# Fitting antibody loops to a mixed protein surface

A surface that mixes charged, polar and greasy side chains poses an awkward chemical problem. A binder has to shelter the greasy parts from water without leaving a charge or a hydrogen-bonding group buried and unpartnered. Here that surface belongs to a bacterial DUF1653 domain-containing protein, and the binder is an antibody Fv.

Target sequence: MKVKKGIYKHFKGHTYKVIGIGRHSESLEEFVVYINTEDENDIWLRPEKMFLENVTKDGETFPRFQFIKED

Starting Fv: VH: QVQLQQSGAELVRPGTSVKISCKASGYTFKGYFMGWVKQRPGHGLEWIGDILPSKGITNYNEKFKGKATLTADTSSSTAYMQLSSLTSEDSAVYFCATLLGPGAYWGQGTTLTVSS VL: DIQMTQSSSSFSVSLGDRTTITCKASEDIRNLLAWFQQKPGNAPRLLISGASNLRTGVPSRFSGSGSGKDYTLSITSLQTEDVATYYCQQYYIVPVTFGGGTKLEIK

Co-folded model of the target and the binder:
Amino acid sequence: MKVKKGIYKHFKGHTYKVIGIGRHSESLEEFVVYINTEDENDIWLRPEKMFLENVTKDGETFPRFQFIKED
Amino acid sequence: QVQLQQSGAELVRPGTSVKISCKASGYTFKGYFMGWVKQRPGHGLEWIGDILPSKGITNYNEKFKGKATLTADTSSSTAYMQLSSLTSEDSAVYFCATLLGPGAYWGQGTTLTVSS
Amino acid sequence: DIQMTQSSSSFSVSLGDRTTITCKASEDIRNLLAWFQQKPGNAPRLLISGASNLRTGVPSRFSGSGSGKDYTLSITSLQTEDVATYYCQQYYIVPVTFGGGTKLEIK
Repeated sequence: MKVKKGIYKHFKGHTYKVIGIGRHSESLEEFVVYINTEDENDIWLRPEKMFLENVTKDGETFPRFQFIKED
Repeated sequence: QVQLQQSGAELVRPGTSVKISCKASGYTFKGYFMGWVKQRPGHGLEWIGDILPSKGITNYNEKFKGKATLTADTSSSTAYMQLSSLTSEDSAVYFCATLLGPGAYWGQGTTLTVSS
Repeated sequence: DIQMTQSSSSFSVSLGDRTTITCKASEDIRNLLAWFQQKPGNAPRLLISGASNLRTGVPSRFSGSGSGKDYTLSITSLQTEDVATYYCQQYYIVPVTFGGGTKLEIK
């Protein structure tokens, strides 16, 4: 599994904690489960491939989520 | 037209503190991380940390925790880096840079000389 | 921390020649590698992001390639204004780290 548990920086401003990988019970698609560090009830799911993808804008490429540290 | 204008060179004594400023224009200052980089001759470039001005969220290189403190003032579109307990090892050129990833725009640099 | 190694610290090139600069990461950085140009007295200038994406306004004689741990900056038809020090940078994980730099000089 390529996604580490820990704290990530989103390029648009918030920090998130990845708490694990979930699996859709019917499709078996894996999702990164992460929460906004400022609001524990703000829980997000993103397919692992999309979590790891880079963003390219105006000829510049950057990570959507940059790993900062383990918890 | 994005511009980062840093404060002028500093000559200071060991054990003191200094605050370097970086004034931004030409983009939405509060919406992007502002990073800070140290450069010494022979030591290359070292990332110090960054700050998101809208939220005050900071990330530090562990090497610089306790040394550097990053702040920002959104009303003046100015980021600040305070360096404390200065030693000769802190003598360097310091840059601010905007971070959509790698750092597309850089300030002109602020030379800090720590001398007894 | 990810260490970035540029094996050559300097070398001399002739105008008009093709030159390559290499950069090795201590672990896979998933193409989150940038190249910067720096001239004495100036700030670094971003040339390439994402290993190969040329920044708008940078001459097309610059190109980047590589993946995983191994990356290359190429300059074709070297010009006088290309004399500088070149740094690679990984921005895959914090702390962001730079290579030691490669200085190009004119023969």

All structures are computed, and every change in binding reflects how a prediction model rates the interface, with nothing measured.

Antibody residues carry HC for heavy chain or LC for light chain and are numbered sequentially along each chain; residues without a chain label belong to the target. Each step makes one or more replacements in the template, meaning the best design so far. The first template is the starting Fv, which the model cannot place on the target with confidence.

## The binding loops of both chains

Step 1 combines HC D50S with LC R55A/Y92H, and binding to the target is predicted to get worse. The replacements remove an acid from CDR-H2 and a base from CDR-L2, and put a smaller, more polar ring in CDR-L3. Neither design docks reliably, so the loss cannot be traced to any contact.

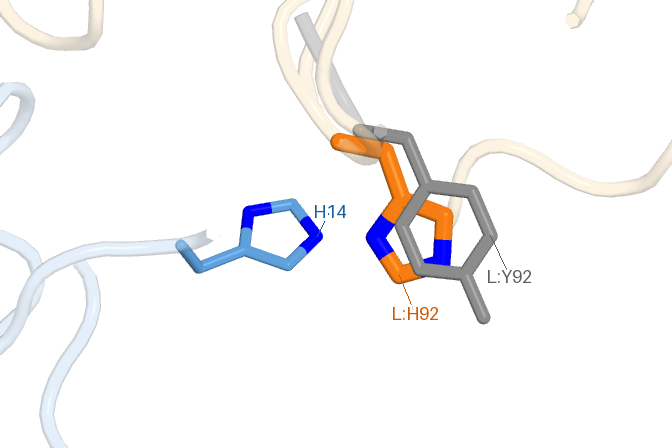
LC Y92H near target H14, with the old binder laid onto the new pose, the old side chain gray, the new one orange and target residues blue. Each close-up shows one of several predicted models, with close polar atoms joined by dashes; the description keeps to bonds found in a majority of the models.

For HC L52R/A104V in step 2, predicted binding is lower. CDR-H2 trades a greasy side chain for a long cation, while CDR-H3 gains a little bulk. The pose remains uncertain, and the two effects cannot be separated.

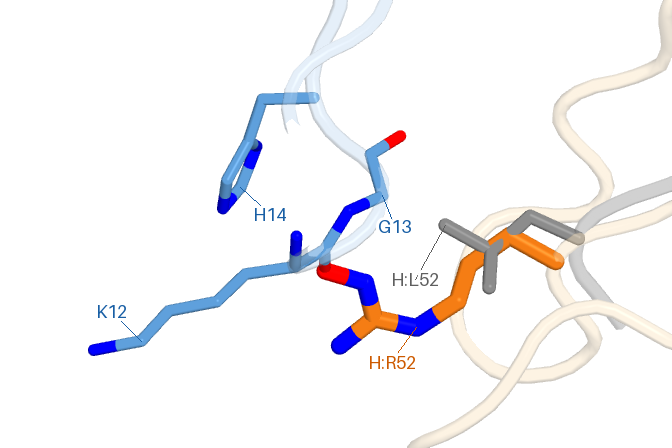
HC L52R beside target K12, G13 and H14.

Step 3 sets LC L32F against the template, and the better predicted binder is the template. A rigid ring may fit this CDR-L1 position less well than a branched leucine, though there is no trustworthy pose in which to check.

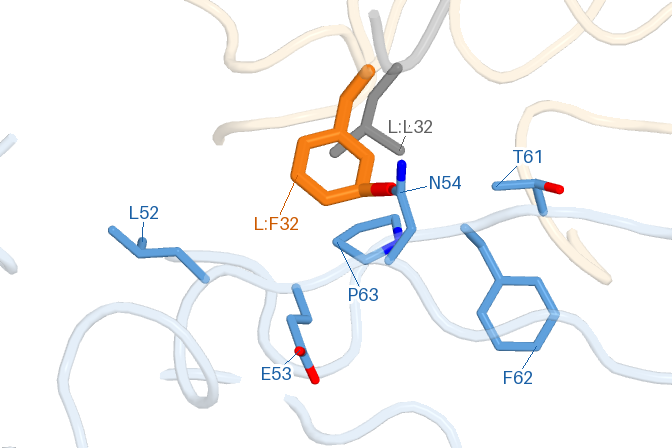
LC L32F among target L52, E53, N54, T61, F62 and P63.

When it comes to LC L54I in step 4, predicted binding stays about where it was. Moving a branch point in this CDR-L2 side chain changes little chemistry, and the docking is still unresolved. The starting Fv remains the template.

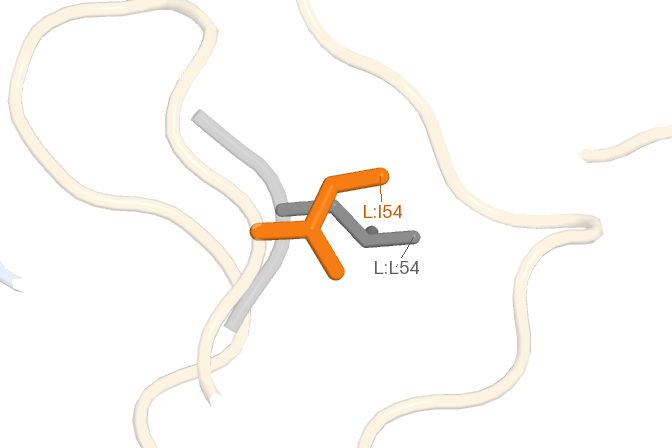
LC L54I, with no target residue close enough to draw.

For LC Y92L in step 5, predicted binding is higher, and the variant becomes the template. The model now settles on a pose, in which the new CDR-L3 leucine just grazes target Q66 and F67. So light a contact hardly explains the gain. Removing the larger tyrosine may instead let the surrounding loop sit against the target.

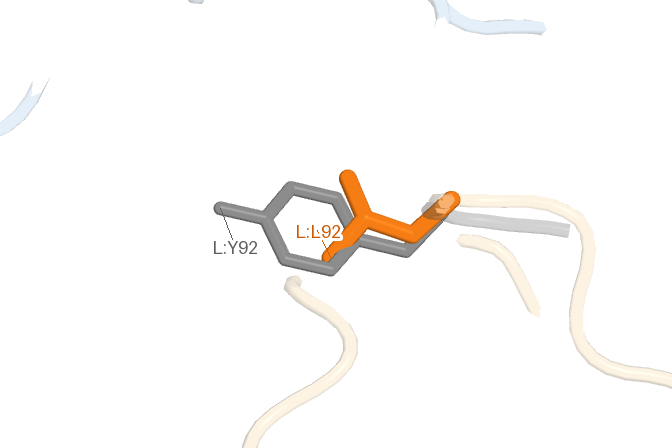
LC Y92L, with no target residue within drawing range.

## CDR-H3 and its neighbors

Step 6 compares HC G31S/A104L with the template, and neither is clearly the better predicted binder. HC position 31, in CDR-H1, has no lasting contact as glycine or serine. In CDR-H3, leucine rests against target E60, which alanine only brushed, but elsewhere the backbone of LC R30 loses its hydrogen bond to target N54. These effects may cancel, and the template stays.

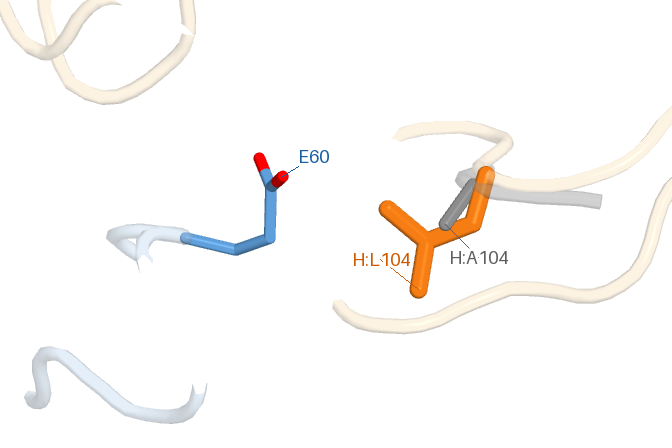
HC A104L next to target E60.

With HC P102Y/A104Y and LC R30W in step 7, predicted binding gets far worse, and the model can no longer place the Fv reliably. In the template, the two CDR-H3 residues only skim target T61 and E60. LC R30, in CDR-L1, does more: it lies against target L52, hydrogen-bonds to that residue's backbone, and uses its own backbone to bond to N54. The large rings could crowd the interface, or losing the arginine could be enough.

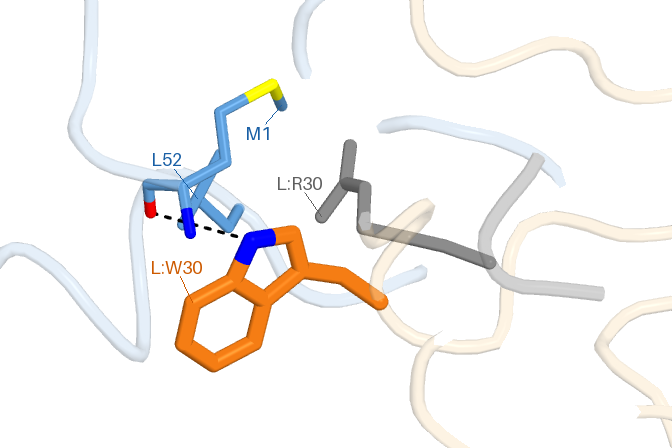
LC R30W near target M1 and L52.

For LC R30S alone in step 8, predicted binding is lower, and the pose again becomes uncertain. This isolates the arginine. Serine can hydrogen-bond, but it is probably too short either to cover target L52 or to reach its backbone.

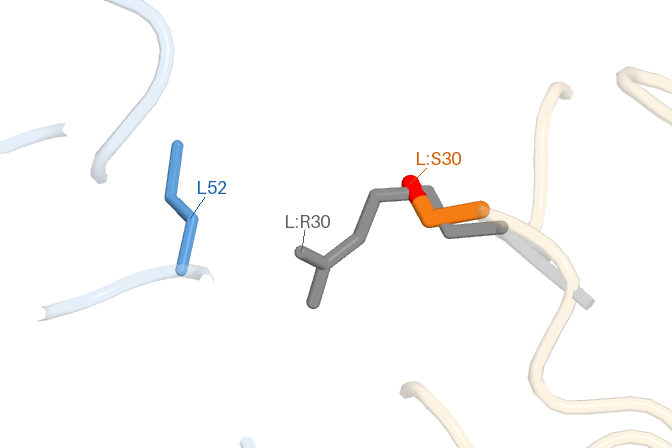
LC R30S beside target L52.

## The heavy-chain face

In step 9, between the template and HC F33L/K55N/L100D, the prediction favors the template, and the variant has no dependable pose. In the template, HC F33 of CDR-H1 lies against target K9 and G13, HC K55 of CDR-H2 grazes E38, and HC L100 of CDR-H3 brushes E60 and F62. Losing a flat ring, removing a positive charge near one glutamate and adding a negative charge near another are all plausible costs, but none is isolated.

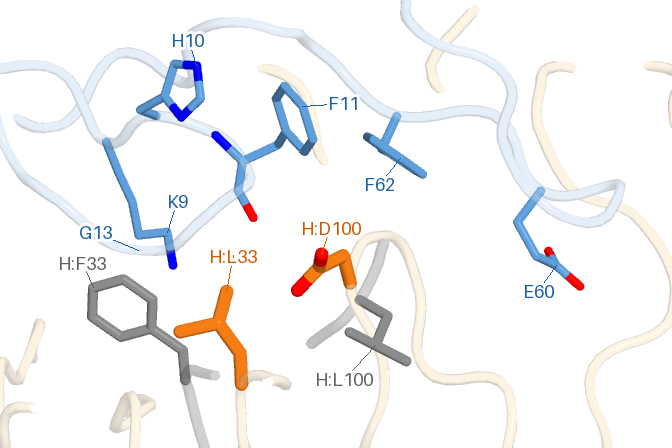
HC F33L/L100D with target K9, H10, F11, G13, E60 and F62.

When it comes to HC F33H in step 10, predicted binding holds about level. Histidine leans on target K9 and G13 just as phenylalanine does, which suggests that a flat ring serves here even when it is more polar. The template keeps its phenylalanine.

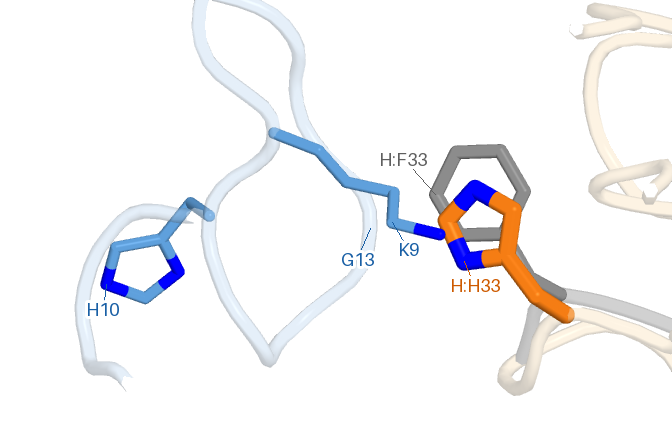
HC F33H against target K9, H10 and G13.

## The light-chain face

For LC P95L in step 11, predicted binding is higher, and the replacement joins LC Y92L in the template. Neither proline nor leucine holds a contact with the target, but neighboring LC V94 now rests against target K9. Proline restricts the backbone, so removing it may let CDR-L3 adjust and bring the valine into reach.

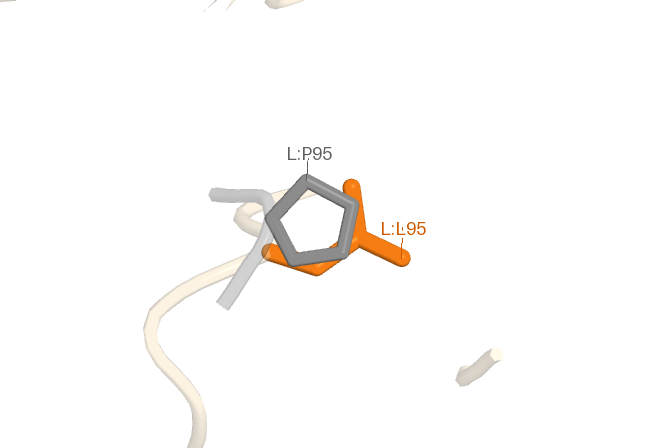
LC P95L, with no target residue near enough to show.

Step 12 weighs LC L32S against the template, and the template is the better predicted binder by far. The leucine nestles against target N54, F62 and P63, whereas the serine variant cannot be docked with confidence. A small hydroxyl side chain is probably a poor cover for the phenyl and proline rings. Together with the earlier loss for phenylalanine, this suggests that both greasiness and shape matter.

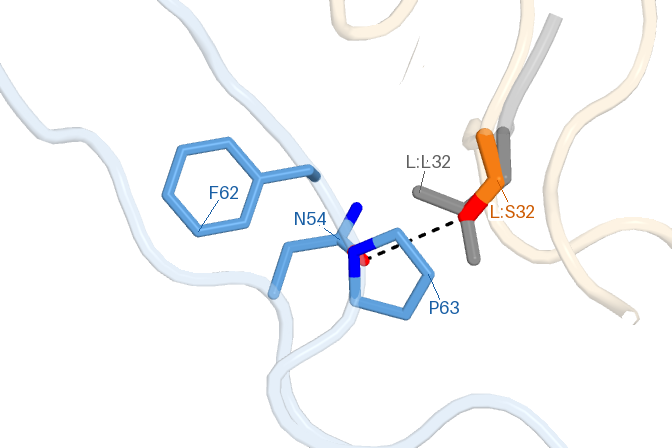
LC L32S facing target N54, F62 and P63.

With HC K55N/G103L and LC R30K in step 13, predicted binding gets worse. In this template HC K55 packs against target E38 and forms a salt bridge with it, while asparagine offers only a hydrogen bond. HC position 103 stays out of contact. Lysine at LC position 30 keeps the backbone bond to target N54 and adds a hydrogen bond to the L52 backbone, but gives up the arginine's packing on M1 and L52. Elsewhere, LC S49 gains a hydrogen bond to target E60, and LC I93 comes away from F67. The lost charge pair and lost packing may both contribute.

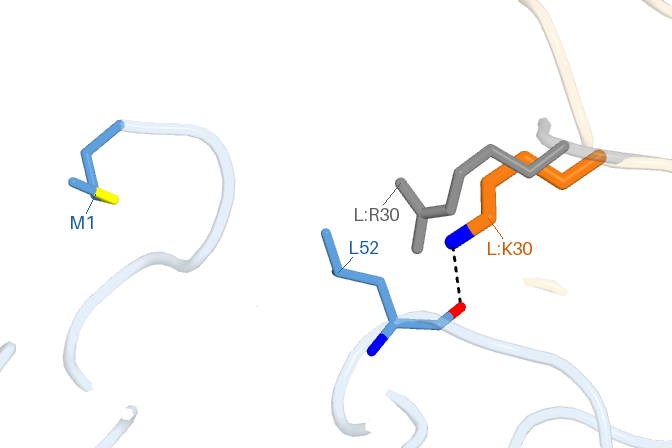
LC R30K near target M1 and L52.

For LC R30T in step 14, predicted binding is lower. The backbone bond to target N54 survives, since it needs no particular side chain, but threonine does not cover M1 and L52. LC S49 also swaps a hydrogen bond with the target T61 backbone for one with E60. As with serine, a short side chain seems unable to stand in for arginine.

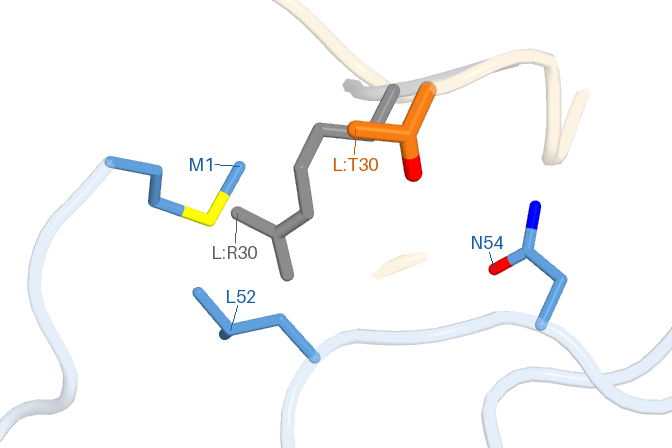
LC R30T with target M1, L52 and N54.

## Across the two chains

Of the template and the HC L100S/G103S variant in step 15, the better predicted binder is the variant, so both CDR-H3 serines are carried forward. HC L100 has no stable contact in the outgoing template, and its serine replacement only grazes target K9 and F62. HC position 103 still makes no lasting contact. Further off, HC F33 gains packing on target I68 while LC V94 leaves K9. The pair may help by letting the Fv reseat itself, though neither serine can be credited alone.

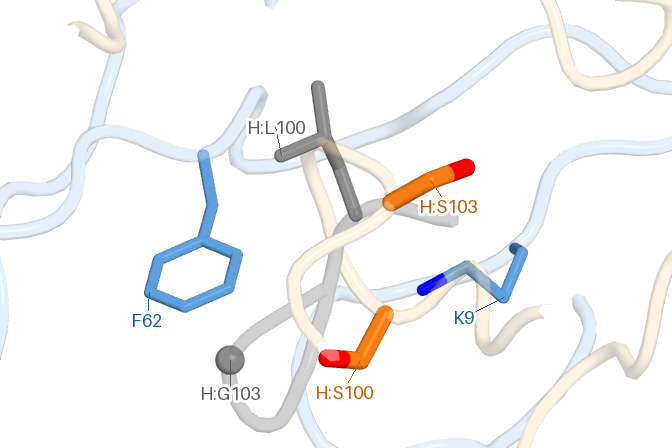
HC L100S/G103S near target K9 and F62, with the old binder laid onto the new pose.

When it comes to LC R30K on its own in step 16, predicted binding gets far worse. Lysine preserves the positive charge and the hydrogen bonds to target N54 and the L52 backbone, yet it loses the packing against L52. Arginine's broad, flat guanidinium group may supply a surface that lysine lacks, although the contacts only partly explain so large a drop.

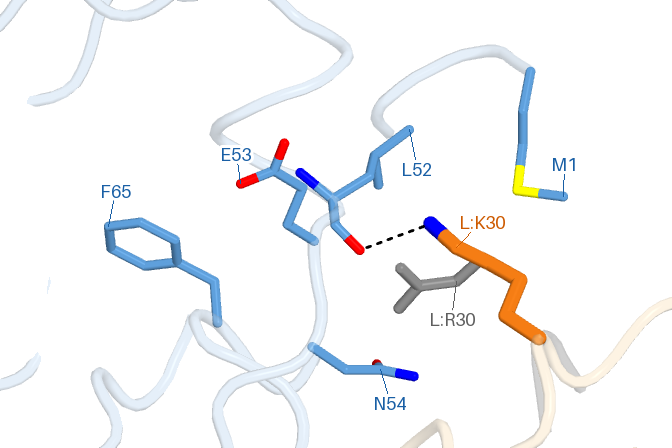
LC R30K among target M1, L52, E53, N54 and F65.

For HC G31S/T58E/A104F in step 17, predicted binding is far higher, and all three replacements are kept. HC G31 only brushed target G13, whereas the serine's backbone hydrogen-bonds to K9. In CDR-H2, HC T58 had no steady partner, and the glutamate's backbone now bonds to target K69. Phenylalanine at HC position 104 gives up alanine's faint contact with E60.

Around them, HC L52 settles on target K9, HC I57 settles on I68, and the HC S100 backbone bonds to Q66, while LC S49 loses its bond to the T61 backbone. Because the new bonds use the antibody's backbone, a closer seating of the heavy chain is a likelier explanation than any one side-chain pairing. No replacement is isolated, and HC G31S was earlier part of a neutral pair.

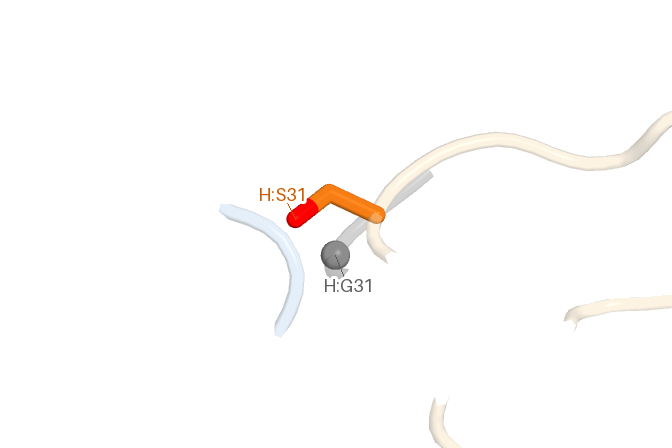
HC G31S, with no target residue close enough to draw.

## What the target asks of a binder

The best design overall carries HC G31S/T58E/L100S/G103S/A104F and LC Y92L/P95L. It is predicted to bind far better than the starting Fv, with a confidently modelled interface.

Final Fv: VH: QVQLQQSGAELVRPGTSVKISCKASGYTFKSYFMGWVKQRPGHGLEWIGDILPSKGIENYNEKFKGKATLTADTSSSTAYMQLSSLTSEDSAVYFCATLSGPSFYWGQGTTLTVSS VL: DIQMTQSSSSFSVSLGDRTTITCKASEDIRNLLAWFQQKPGNAPRLLISGASNLRTGVPSRFSGSGSGKDYTLSITSLQTEDVATYYCQQYLIVLVTFGGGTKLEIK

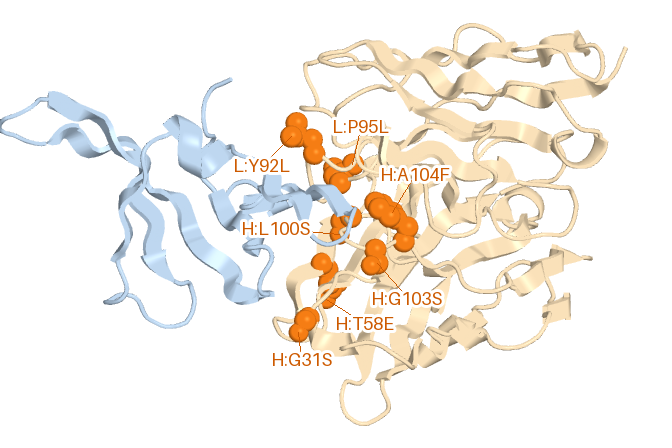
The whole final complex, with the target pale blue, the binder pale orange and side chains that differ from the start as orange spheres.

The predictions most clearly favor keeping two CDR-L1 residues. LC position 30 wants arginine, which covers target M1 and L52 and hydrogen-bonds to L52 and N54; serine, threonine and lysine each lower predicted binding. LC position 32 wants a medium, branched hydrophobe such as leucine against target N54, T61, F62 and P63.

The modelled interface also covers the target's other greasy groups. LC Y91 lies on F62 and P63, HC P102 on F62, and LC I93 and V94 on F67, with the valine also pairing backbone to backbone. HC I57 rests on I68, and HC F33, where histidine was tolerated, spans I68 and K9. Polar groups complete the fit: HC K55 and LC R55 form salt bridges with target E38 and E60, and LC N53 hydrogen-bonds to G59 and T61. These roles rest mostly on the pose, since few were tested singly.

Beside these contacts, the predictions favor leucine at LC positions 92 and 95, the serine pair in CDR-H3, and the HC S31, E58 and F104 combination, probably for how they seat the loops. They argue against shrinking or swapping the CDR-L1 anchors and, less certainly, against removing the positive charges that face the target's glutamates.